# Substitutions at the interface of a minibinder

The target is a bacterial glyoxalase/fosfomycin resistance/dioxygenase domain-containing protein.

Target sequence: MELGQFSVSLTVKDIAKSKAFYETLGFNAHPECGSIADKWLILQKDTTVIGLFEGMFESNILTFNPTDVRAIEKHLQDNGIAIDSPTKGDAGPTHCVLKDPDGNSIMFDQF

Starting binder sequence: SKERRKAVRLLANNMLAFYEDVVKEEGNDKELAELLEEAIDFLEKALDEMYKENPDEKKIKEFLKKAYKAIKKIVKRAKERSQ

Backbone model:
């Protein structure tokens, strides 16, 4: 079962400090997407994408971009896992959202 | 560019996840939900255009500008909620 490309959105206490930290690891901010002043930033290194968000939400968000989110949703449901926000329609772009056992949000988004 | 598409996609995913949390809360914040709907709509339109064979850069920038304007309001309102 293919989950797709992974990315994460992190809730941070001090976005300027967090930006500087990830930049030491070789991440770069997208100049057209967010800023310290906007309180959100998107960082990238190679294929790794990290979003930083200050003061917007309480839990981190794990994001996957699969080619078949409906198959993933069905598999989760077949294993007794609750889906907080289900897919819509029979075909085409959609997403679903659920919580892991620790309350982290997981999103599967098919483009 | 590829980098912009990935950044905008993650931002859209974040707004979607936030929206789903907001609408499920009892006594949900309808104003915040509407702002999130607006941001998501324009982000998705920008992404749809970015994935076309011949993308229109003017349309992309217009959609992103509108989305970012909505997101500024979302950030402000989210701060008011969290105190």
């Amino acid at each position: 079962m293919e989950l797709g490309q992974f990315s994460v959105s992190l809730t941070v206490k001090d976005i300027a400090k967090s930006k500087a930290f990830y930049e030491t690891l070789g991440f770069n901010a997208h100049p057209e997407c967010g800023s310290i002043a906007d309180k959100w930033l998107i960082l990238q290194k190679d294929t790794t994408v990290i979003g930083l968000f200050e003061g917007m939400f309480e839990s981190n968000i794990l994001t996957f971009n699969p080619t078949d989110v409906r198959a993933i949703e069905k598999h989760l449901q077949d294993n007794g896992i609750a889906i907080d926000s289900p897919t819509k329609g029979d075909a085409g772009p959609t997403h679903c959202v659920l919580k892991d056992p620790d309350g982290n949000s997981i999103m599967f988004d098919q483009f | 560019s590829k980098e912009r598409r990935k950044a905008v996609r993650l931002l859209a995913n974040n707004m979607l996840a936030f929206y789903e949390d907001v609408v499920k809360e009892e006594g949900n914040d309808k104003e915040l939900a509407e702002l999130l709907e607006e941001a998501i709509d324009f982000l998705e339109k920008a992404l749809d255009e970015m994935y076309k064979e011949n993308p229109d850069e003017k349309k992309i920038k217009e959609f992103l500008k509108k989305a970012y304007k909505a997101i500024k309001k979302i950030v402000k309102r989210a701060k008011e909620r969290s105190q």

All structures and binding outcomes described here are computed predictions, not measurements.

## Contacts from helices 1 and 3

K6R replaces a helix 1 lysine that rests against target Val49. The predicted verdict is that it strongly stabilizes binding, and this mutant becomes the parent sequence. Arg6 keeps that contact and adds hydrogen bonds to target Gln5 and the backbone of Phe6 and Thr47. Binder Arg9 also gains a salt bridge to target Asp109, although binder Leu10 loses some packing. The broad guanidinium group probably helps by bridging acceptors that lysine cannot reach together.

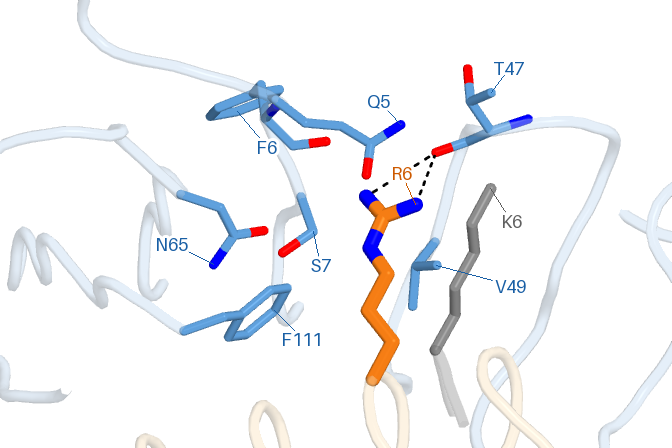
K6R near target Gln5, Phe6, Thr47 and Val49, with the old side chain in gray, the new one in orange and target residues in blue. In every panel, a dashed line is a polar contact in that particular model; the text counts only contacts that most of the models share.

Y68A removes a helix 3 tyrosine that lies against target Trp40 and hydrogen-bonds to the backbone of Glu32. When it is applied, contact with the target should weaken, so the parent sequence stands. Ala68 makes no lasting contact, suggesting that the ring, its hydroxyl or both help anchor this helix.

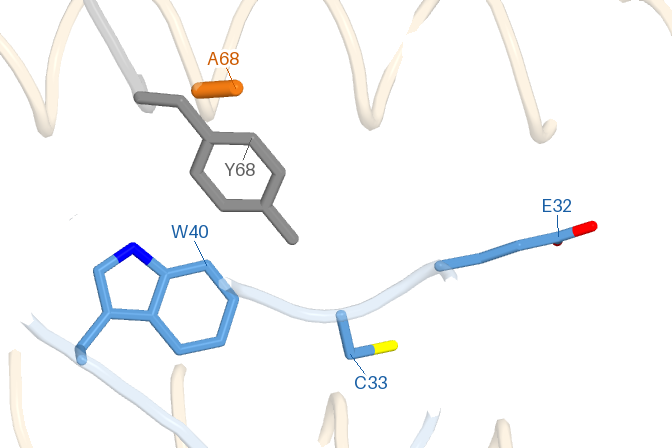
Y68A beside target Glu32 and Trp40.

## The middle and end of helix 1

E20H replaces a glutamate that sits near the like-charged target Asp84. The mutant is predicted to keep about the same affinity and is not carried forward. His20 hydrogen-bonds to target Ser85 and His95, but glutamate makes those bonds in the starting model too, so histidine may add little.

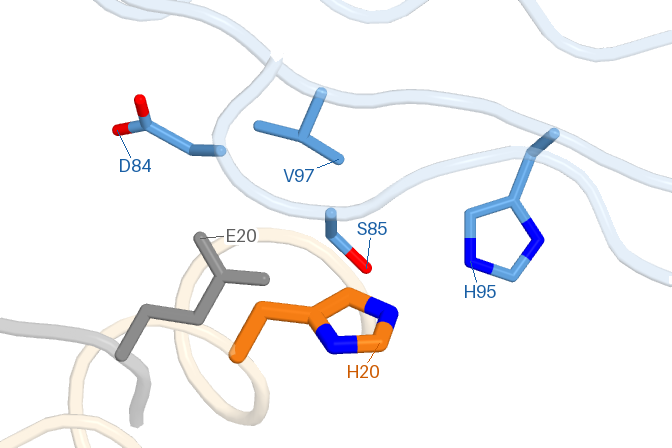
E20H near target Asp84, Ser85 and His95.

M15W enlarges a side chain that touches target Met56. With it, the binder likely ranks far below the parent sequence, and methionine stays. The model finds no reliable bound arrangement, so there are no new contacts to interpret. A rigid indole may not fit where flexible methionine does.

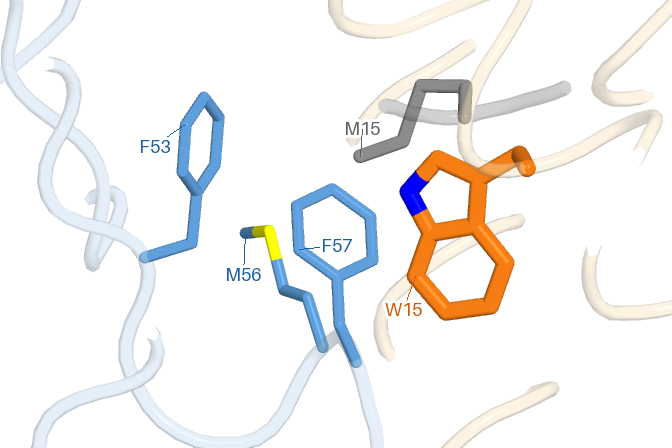
M15W beside target Phe53, Met56 and Phe57.

N13W replaces a small polar residue in contact with target Met107. Its computed effect on binding is severely detrimental, and it is dropped. The binder again cannot be placed with confidence. Crowding is a plausible cause, since this position faces the target's strands.

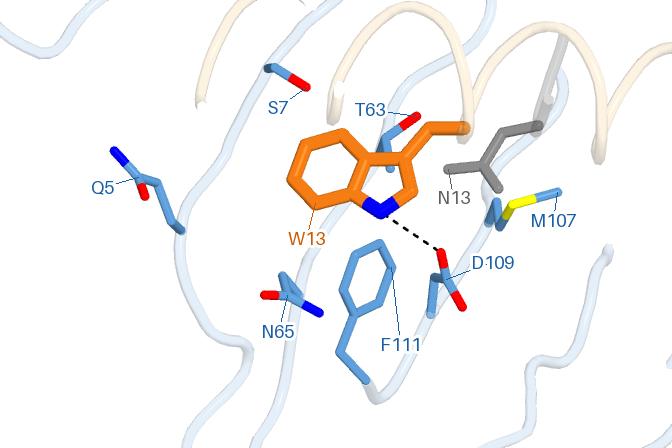
N13W among target Thr63, Asn65, Met107 and Asp109.

F18H exchanges the ring that nestles against target Met56 and Phe57. It is expected to weaken the interaction greatly and is not kept. No dependable pose emerges, but the smaller, polar imidazole is presumably a poor partner for this hydrophobic loop.

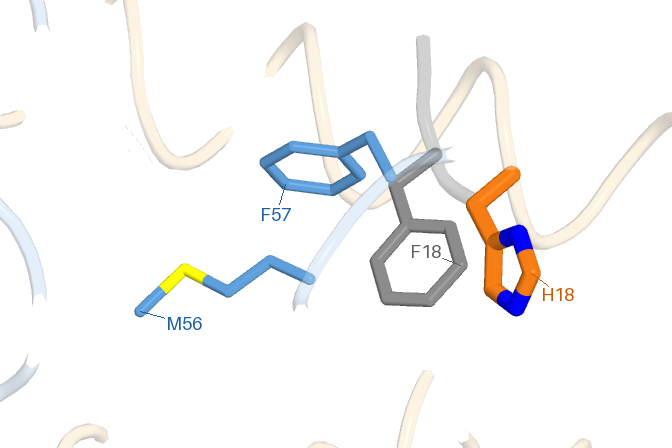
F18H next to target Met56 and Phe57.

## Helix 2 and target Phe111

D48I replaces an aspartate that has no persistent contact with the target. The prediction is that it stabilizes binding, and it joins K6R in the parent sequence. Ile48 reaches target Phe111. Binder Asn13 and Glu20 gain hydrogen bonds to target Asn65 and His95, respectively, while binder Asp21 loses its salt bridge to target Lys99. The benefit could come from the new contact, the removal of the aspartate or these shifts elsewhere.

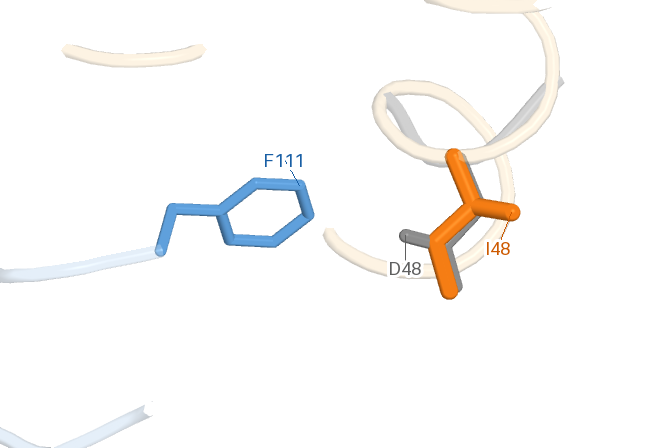
D48I near target Phe111, with the old binder laid onto the new pose.

L47W alters the neighboring leucine, which already leans on target Phe111. With this substitution, binding should weaken sharply, so leucine is retained. Trp47 still meets the same ring, but binder Arg4 loses its hold on target His30, and binder Asn13 its bond to target Asn65. A new contact between binder Val75 and target Met56 also suggests that the added bulk shifts the whole binder.

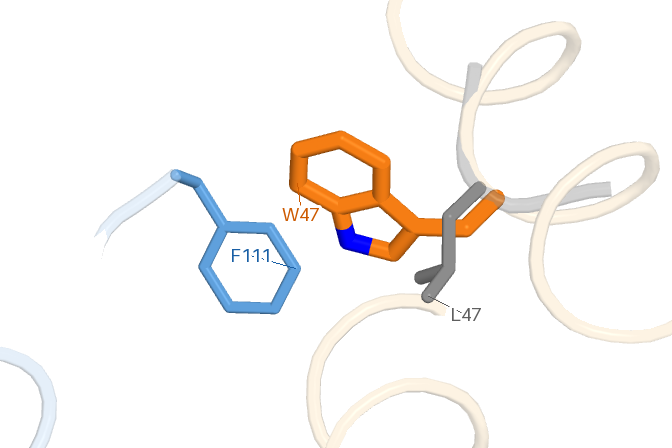
L47W beside target Phe111.

## Helix 1 over the target's strands

N14T replaces an asparagine lying against target Phe53 and Phe57. The mutant gains a great deal of predicted affinity and becomes the parent sequence. Thr14 keeps both aromatic contacts and hydrogen-bonds to target Ser9, while binder Leu10 settles against target Val8, Val49 and Ile50. Asparagine makes the same hydrogen bond in the starting model, so that bond alone is an unlikely explanation. Threonine's compact pairing of hydroxyl and methyl probably suits this partly polar, partly aromatic site better.

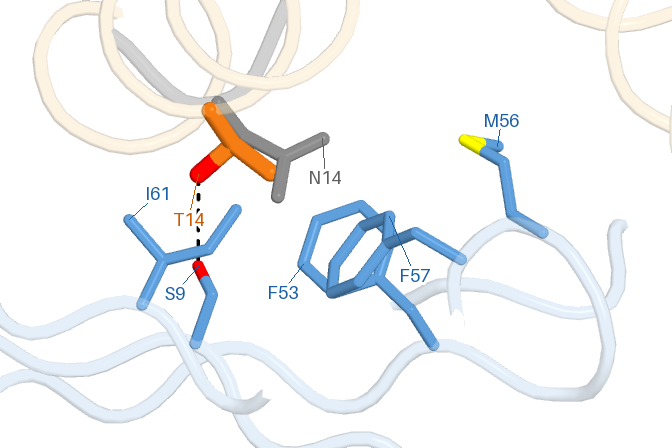
N14T among target Ser9, Phe53 and Phe57.

R9H replaces an arginine that touches target Asn65 and holds Asp109 through a salt bridge and a hydrogen bond to its backbone. The mutant likely ranks alongside the parent sequence and is not adopted. His9 hydrogen-bonds to both target residues and contacts Phe111, which may offset the lost salt bridge.

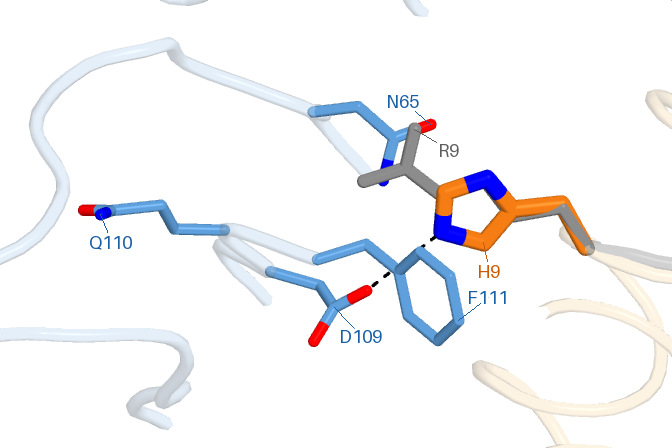
R9H near target Asn65, Asp109 and Phe111.

## The rim of the interface

A78L enlarges a helix 3 alanine that meets target Met56. The modelled effect on binding is neutral, and alanine stays. Leu78 touches the same methionine, with some packing gained elsewhere, but binder Ile74 loses its own contact with that residue. The packing seems to be redistributed more than improved.

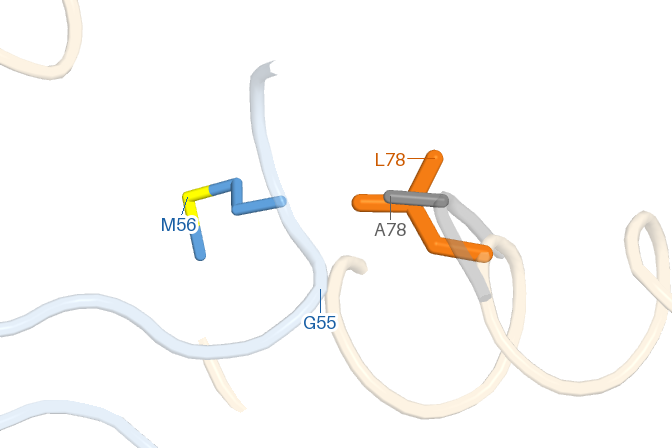
A78L beside target Gly55 and Met56.

E3L changes a glutamate at the start of helix 1 that contacts target Gln44. It is expected to leave the strength of the interaction alone and is not carried forward. Leu3 reaches target His30 as well as Gln44, but this edge may be too exposed for extra nonpolar contact to matter.

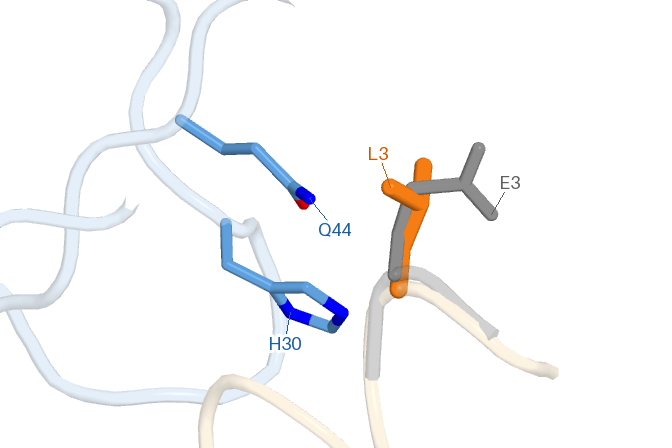
E3L near target His30 and Gln44.

R9Y returns to the helix 1 arginine that engages target Asn65 and Asp109. The computed verdict is neutral for binding, leaving the parent sequence unchanged. Tyr9 hydrogen-bonds to both residues and lies against target Phe111. As with histidine, a ring that can hydrogen-bond appears to be an even trade for the charge pair.

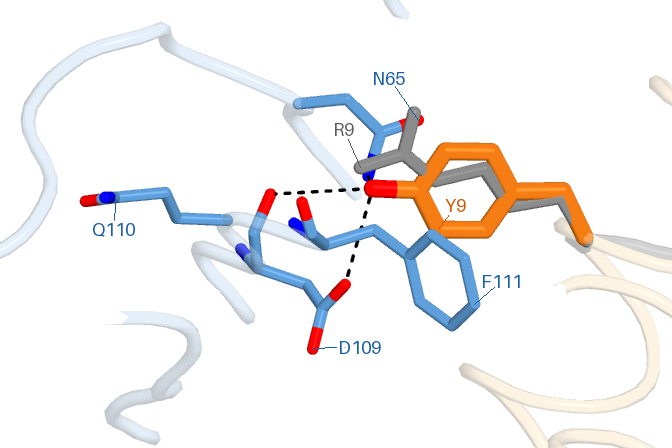
R9Y among target Asn65, Asp109 and Phe111.

I48K places a positive charge on helix 2, where the isoleucine now only grazes target Phe111. When it is applied, binding should persist largely unchanged, and isoleucine is kept. Lys48 makes similarly faint contact. The earlier gain from D48I may therefore owe more to losing aspartate than to hydrophobic packing.

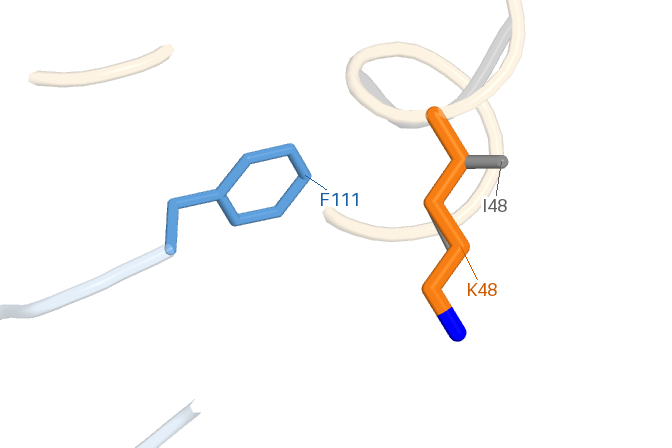
I48K next to target Phe111.

K79E reverses the charge of a helix 3 lysine that brushes target Gly55. The mutant roughly keeps its predicted affinity and is not adopted. Glu79 only skims target Lys39, apparently too loosely to form a useful salt bridge.

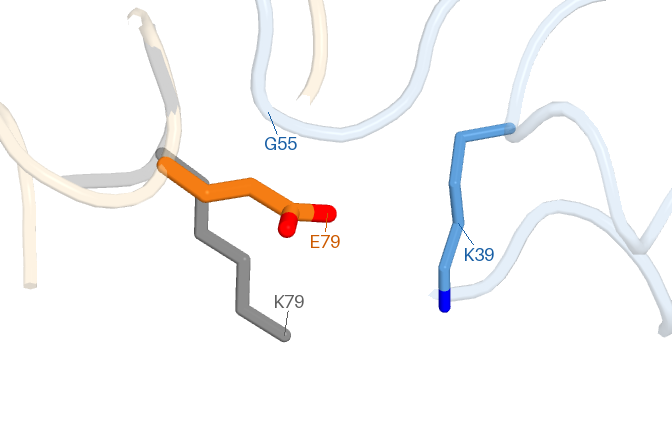
K79E near target Lys39 and Gly55.

## The center of the target's sheet

L10E puts a carboxylate in place of a helix 1 leucine seated on target Ser7, Val8, Val49 and Ile50. With it, the binder likely ranks level with the parent sequence, which is retained. Glu10 hydrogen-bonds to target Ser7 and Ser9 and contacts Ile42 and Val49, while binder Arg6 trades target Gln5 for Ser7. The serine hydroxyls probably accommodate the carboxylate well enough to compensate for the lost leucine.

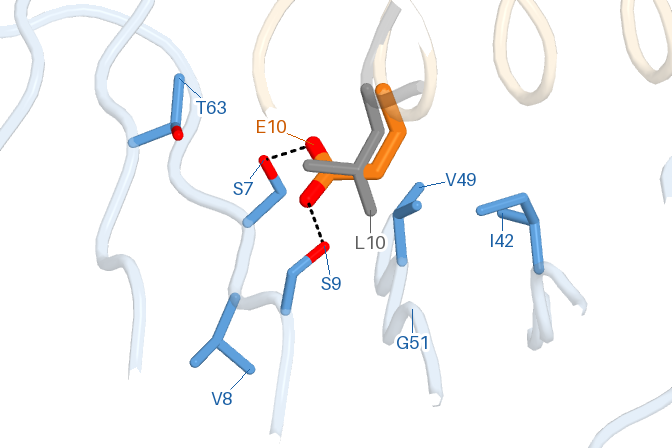
L10E among target Ser7, Ser9, Ile42 and Val49.

## The whole interface

The best design is K6R/N14T/D48I, which is predicted to bind far better than the starting binder and has a confidently modelled interface.

Final binder sequence: SKERRRAVRLLANTMLAFYEDVVKEEGNDKELAELLEEAIDFLEKALIEMYKENPDEKKIKEFLKKAYKAIKKIVKRAKERSQ

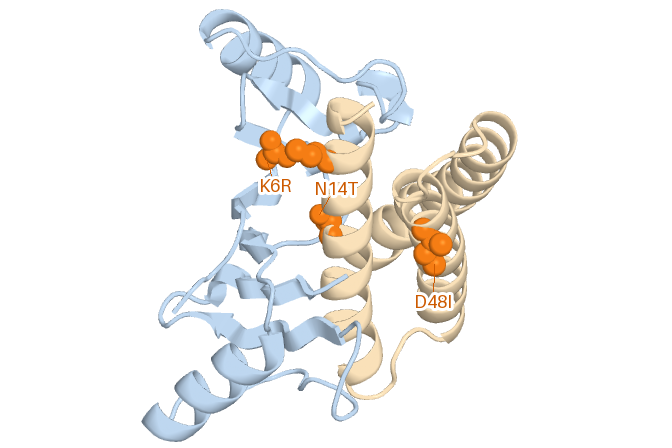
The final complex, with the target in pale blue, the binder in pale orange and side chains that differ from the start as orange spheres.

The predictions favor a binder whose first helix lies across the target's strands with closely fitted side chains. The largest gains come from arginine at binder position 6, bonding to target Gln5 and nearby backbone, and threonine at position 14, between target Ser9, Phe53 and Phe57. They also favor keeping the binder's small, polar Asn13 over the sheet, hydrophobic Met15 and Phe18 against target Met56, medium-sized Leu47 against target Phe111, and aromatic Tyr68 against target Trp40. At position 48, isoleucine is preferred to aspartate, and lysine does about as well as isoleucine.

Binder position 9 accepts arginine, histidine or tyrosine, all able to hydrogen-bond to target Asp109, and position 10 accepts leucine or glutamate. The substitutions tried at 3, 20, 78 and 79 make little predicted difference. The changes to avoid are tryptophan at 13, 15 or 47, histidine at 18, and trimming Tyr68 to alanine.